Student: The target is a DUF1801 domain-containing protein from Pseudonocardiaceae: MTYTADPRVDAYIDALPEWQQAVCHEVRELVHAADPEVEETIKRTRQPYFVLEGNVCALLAAKDHVNVFLYDGGIVSDPEGIITAGHDNKTARTVAFWRGDTINARALTAMFRQIIANNRAGGWRKLKREGSCPEGRLRGVERPEGVLQGTPA

The starting design is an 88-residue minibinder: SMTPAENIAEIERLAEGGDSRELLDFISDVMQDVAMDEEASDRIVRKAINVAFFIEIIADGGEGEEPPEEDVREAVRRGIAILREMMQ

Where do they meet?

Tutor: Binder helices 2 and 3 lie across target strands and loops. The target offers a basic stretch (K43, R44, R46), an aromatic patch (Y49, F69, Y71) and a strand running through A61 and A62 into a loop at K63. Every structure and binding outcome here is computed rather than measured.

Student: Is predicted binding gained or reduced with S to A at position 20 and E to K at position 56?

Tutor: Gained, so this design becomes the incumbent, the base for further mutations. On helix 3, binder K56 gives up glutamate's salt bridge to target R44, but keeps contact with the aromatic patch and adds a hydrogen bond to target Q47. Position 20 has no steady contact, making 56 the likelier cause, though the binder also shifts.

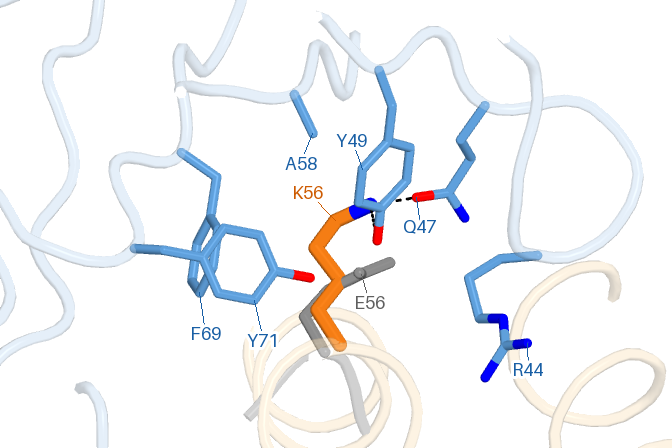
E to K at position 56, with the old side chain gray, the new orange, and target residues including R44, Q47, Y49 and Y71 blue. Dashes in these pictures mark polar contacts in a single prediction; the text follows the consensus of the predictions, so the two can differ.

Student: Should E to G at position 38, F to D at 53 and K to N at 56 keep, gain or lose binding?

Tutor: Likely gain, and all three carry forward. Binder N56 hydrogen-bonds to target R44 as well as Q47, Y49 and Y71; a neutral amide plausibly suits that arginine better than lysine does. Binder D53 retains only target F69 from phenylalanine's broader packing, and position 38 stays peripheral. No mutation can be credited separately.

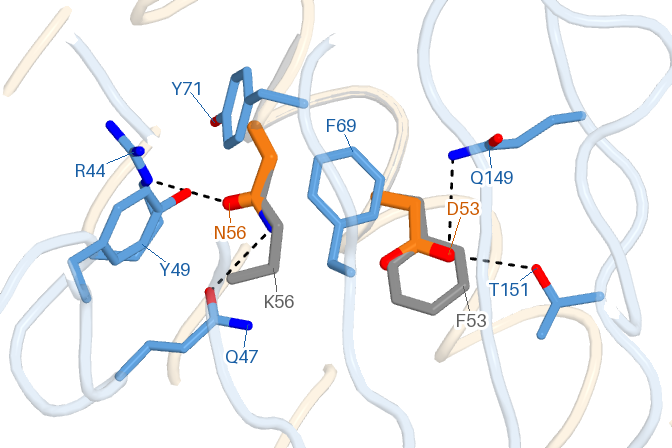
K to N at 56 and F to D at 53 near target R44, Q47 and F69, with the old binder laid onto the new pose.

Student: Do D to R at position 37, G to K at 38 and D to E at 60 make the binder stick better?

Tutor: No, predicted binding stays roughly where it is, and the incumbent stands. Both loop positions only graze target K63, before and after. Binder E60 preserves aspartate's salt bridges to target K43 and R44 and also reaches Y71, without evident benefit.

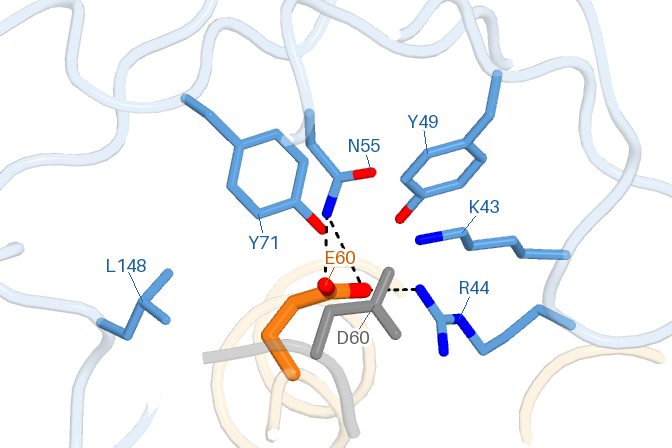
D to E at 60 beside target K43, R44, N55 and Y71.

Student: Would I to H at position 49, N to R at 50 and G to D at 62 bind any differently from the incumbent?

Tutor: Yes, more weakly in the prediction. Binder H49 hydrogen-bonds to target L60, H65 and N67, which isoleucine only brushes; binder D62 gains a salt bridge to target R125, and position 50 stays free. However, the binder shifts and its D42 loses the salt bridge to target K63, so the new contacts may cost better ones.

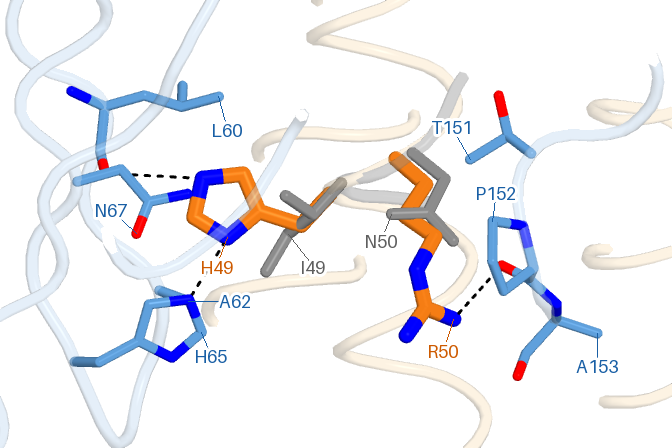
I to H at 49 and N to R at 50, with target L60, A62, H65 and N67.

Student: Is binding gained or reduced with A to R at position 35, I to K at 57 and G to I at 62?

Tutor: Greatly reduced, by prediction, with no reliable placement from which to read new contacts. In the incumbent, A35 sits against target A62, I57 against target F69 and A92, and G62 is free. Long, charged side chains may fit poorly at the two packed positions.

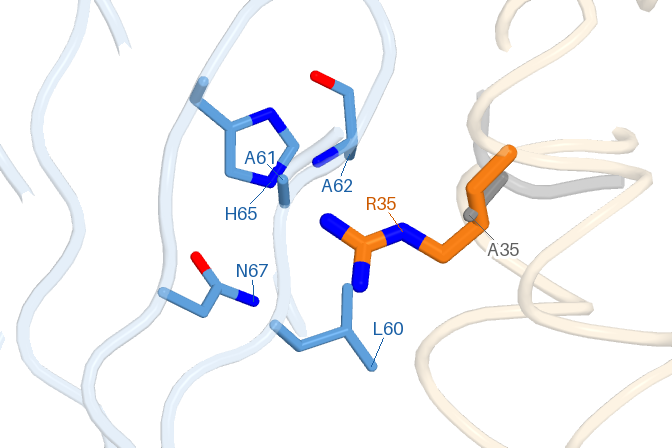
A to R at 35 near target L60, A61 and A62, with the variant laid onto the earlier pose.

Student: Is A to D at position 35 with M to Y at 36 expected to keep, gain or lose binding?

Tutor: Likely to lose a great deal. Binder D35 loses alanine's backbone-to-backbone hydrogen bond with target K63 and hardly reaches A62. Binder Y36 rests on target A62 and K63, where methionine covers A61 and A62. The larger residues may keep the backbones apart.

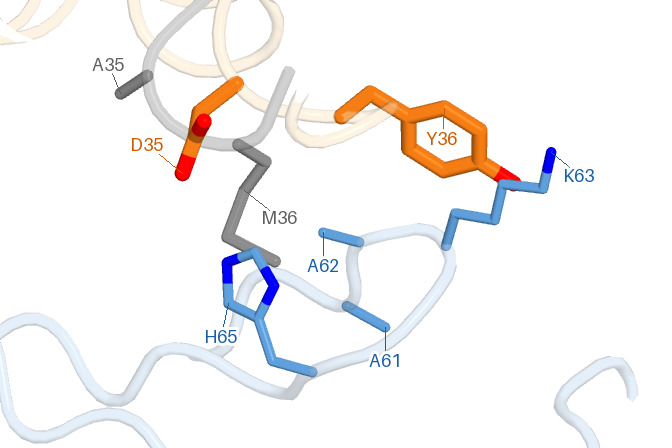
A to D at 35 and M to Y at 36 near target A61, A62 and K63, with the old binder laid onto the new pose.

Student: Do S to D at position 28, Q to R at 32 and A to G at 35 improve binding?

Tutor: No, predicted binding is far worse, and no trustworthy arrangement emerges. In the incumbent, S28 touches target R44, Q32 hydrogen-bonds to that arginine's backbone, and A35 meets target A62. Altering all three may unseat helix 2.

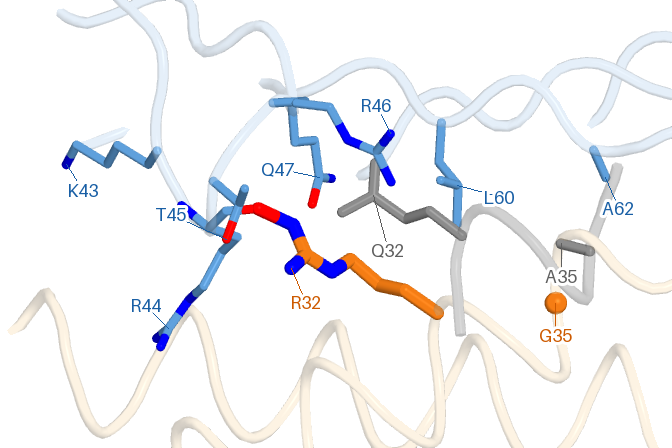
Q to R at 32 and A to G at 35, with target R44, R46 and A62.

Student: Would R to F at position 46 and G to E at 62 change binding?

Tutor: No, it is predicted to be essentially the same. Neither original residue has a steady contact, and binder F46 and E62 merely skim target H65 and K128, respectively. The incumbent stays.

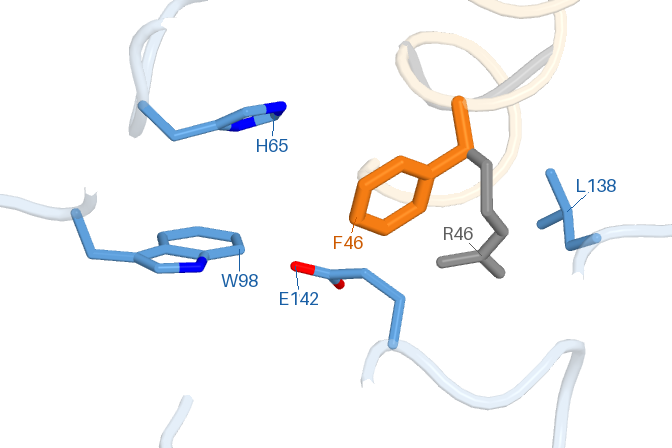
R to F at binder position 46 near target H65 and W98, with the old binder laid onto the new pose.

Student: Is binding gained or reduced with D to N at position 29, A to G at 35 and D to P at 60?

Tutor: Sharply reduced in the prediction. Binder N29 still hydrogen-bonds to target R46 but forfeits the salt bridge, while binder P60 loses those to target K43 and R44. Binder G35 keeps its backbone bond but no longer packs against target A62. Lost charge pairing, lost packing and proline's strain on a helix could all contribute.

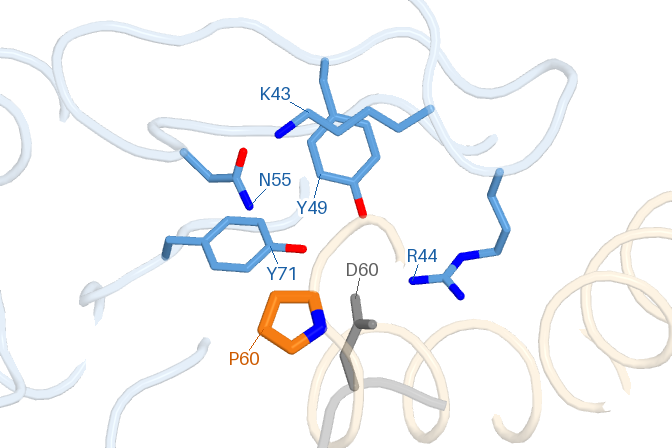
D to P at 60, with target K43, R44, N55 and Y71.

Student: Should D to E at position 29 with R to M at 78 keep, gain or lose binding?

Tutor: Likely keep it, without displacing the incumbent. Like aspartate, binder E29 touches target T45 and pairs with R46, suggesting either acid serves. Position 78, on helix 4, has no steady contact either way.

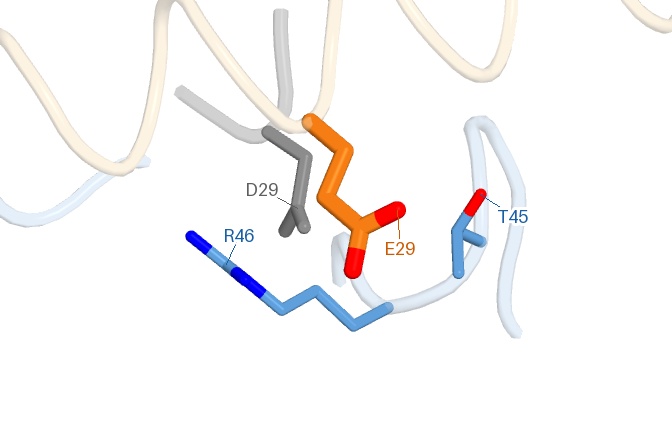
D to E at 29 beside target T45 and R46.

Student: Do S to Q at position 28 and I to Q at 55 make the binder stick better?

Tutor: No, they worsen predicted binding. Binder Q28 stays against target R44 and adds a hydrogen bond to Q47, but binder N56 loses its own bond to that residue. Binder Q55 also gives up most of isoleucine's contact with target R44, whose hydrocarbon stem may prefer a nonpolar neighbor.

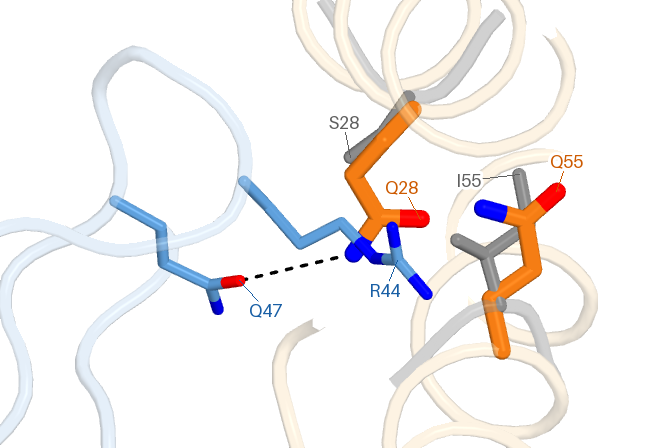
S to Q at 28 and I to Q at 55, with target R44 and Q47.

Student: Would D to S at position 29, D to F at 53 and G to E at 61 bind any differently?

Tutor: No, modelled binding is about equal, so the incumbent remains. Binder S29 drops the salt bridge to target R46, binder F53 regains packing with target L60, N67 and T94, and binder E61 just grazes target R125. These effects may cancel, or each may be small.

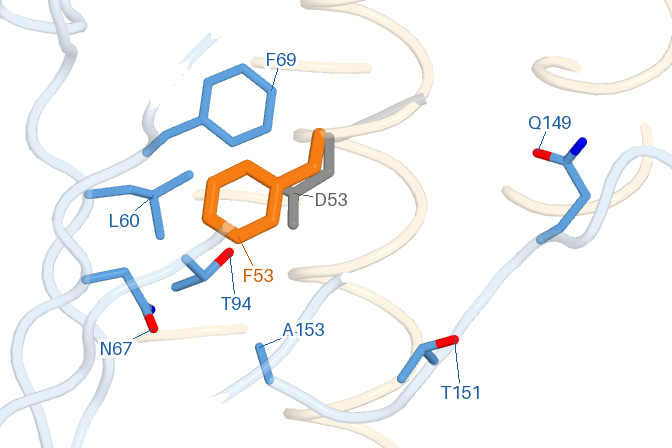
D to F at 53 among target L60, N67, F69 and T94.

Student: Is binding gained or reduced with N to S at position 56, I to A at 57 and D to T at 60?

Tutor: Heavily reduced, according to the prediction. Of asparagine's hydrogen bonds, binder S56 keeps only the one to target Y49. Binder A57 scarcely reaches target F69 and A92, and binder T60 loses both salt bridges. Helix 3 seems to loosen at three points together.

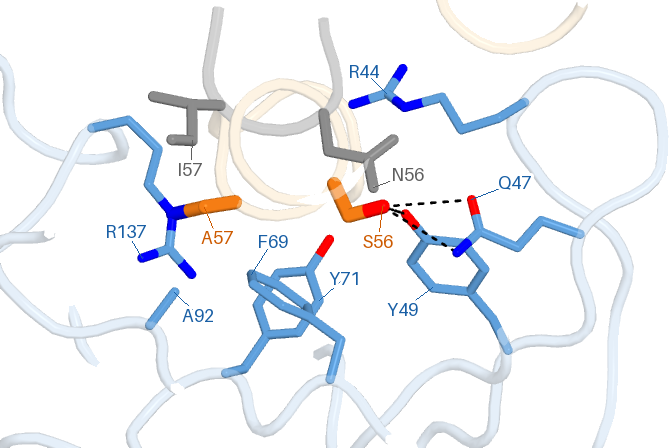
N to S at 56 and I to A at 57, with target R44, Y49, F69 and A92.

Student: Are N to P at position 56, G to P at 64 and R to I at 78 expected to keep, gain or lose binding?

Tutor: Likely to lose it by a wide margin. Binder P56 only rests against target Y71, with all of asparagine's hydrogen bonds gone, and may distort helix 3. It is the main suspect, since positions 64 and 78 remain off the interface.

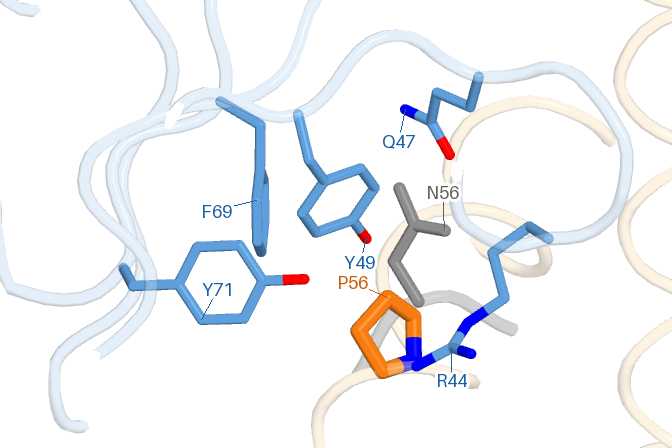
N to P at 56, with target R44, Q47, Y49 and Y71.

Student: Do F to Y at position 54 and E to F at 65 improve binding?

Tutor: No, predicted binding stays about level, and neither is kept. The binder shifts, but neither position holds a steady target contact before or after.

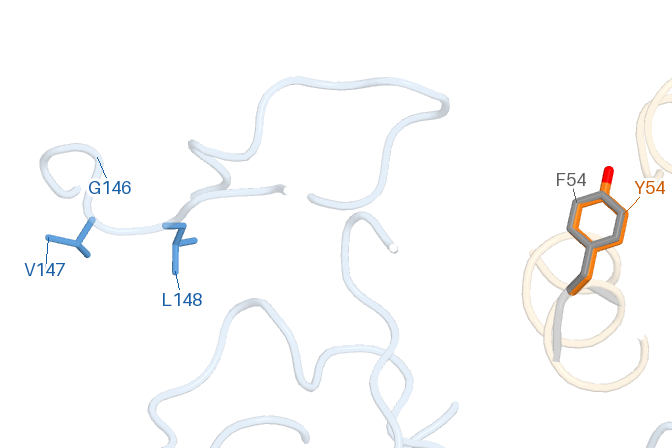
F to Y at 54, with target G146, V147 and L148.

Student: Would D to E at position 60 and E to S at 74 bind differently from the incumbent?

Tutor: No, essentially no differently in the prediction. Binder E60 again keeps aspartate's links to target K43, R44 and N55, suggesting that charge matters more than length here. Position 74 stays out of contact.

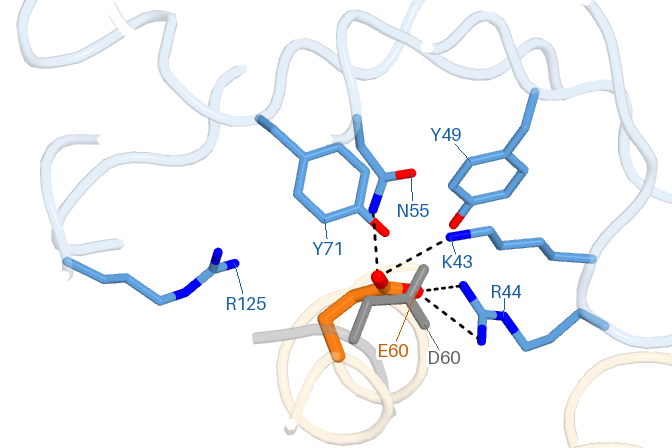
D to E at 60 near target K43, R44, N55 and Y71.

Student: Which design is best overall?

Tutor: The second, predicted to bind far better than the start. It carries S to A at position 20, E to G at 38, F to D at 53 and E to N at 56: SMTPAENIAEIERLAEGGDARELLDFISDVMQDVAMDGEASDRIVRKAINVADFINIIADGGEGEEPPEEDVREAVRRGIAILREMMQ

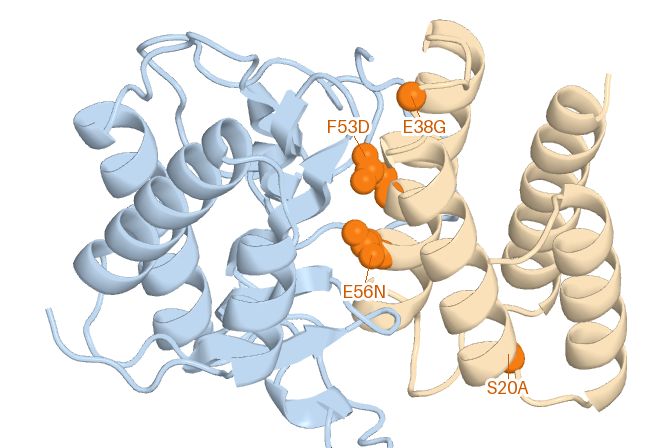
The final complex, with the target pale blue, the binder pale orange and side chains that differ from the start as orange spheres.

Student: What does this target want from a binder?

Tutor: Mutations come in groups here, so individual preferences are inferences. On helix 3, the predictions favor asparagine at 56, hydrogen-bonding to target R44, Q47, Y49 and Y71, flanked by nonpolar isoleucines at 55 and 57, with either acid at 60 for target K43 and R44.

On helix 2, they favor alanine at 35, close against target A62 and K63; every design replacing it fares far worse. Binder S28, Q32 and M36 are safest retained. An acid at 29 pairs with target R46 but appears replaceable, and 53 accepts aspartate or phenylalanine.

The predictions argue against proline at contact positions in helix 3, trimming 56 and 57 while removing the acid at 60, and adding contacts at the expense of existing ones.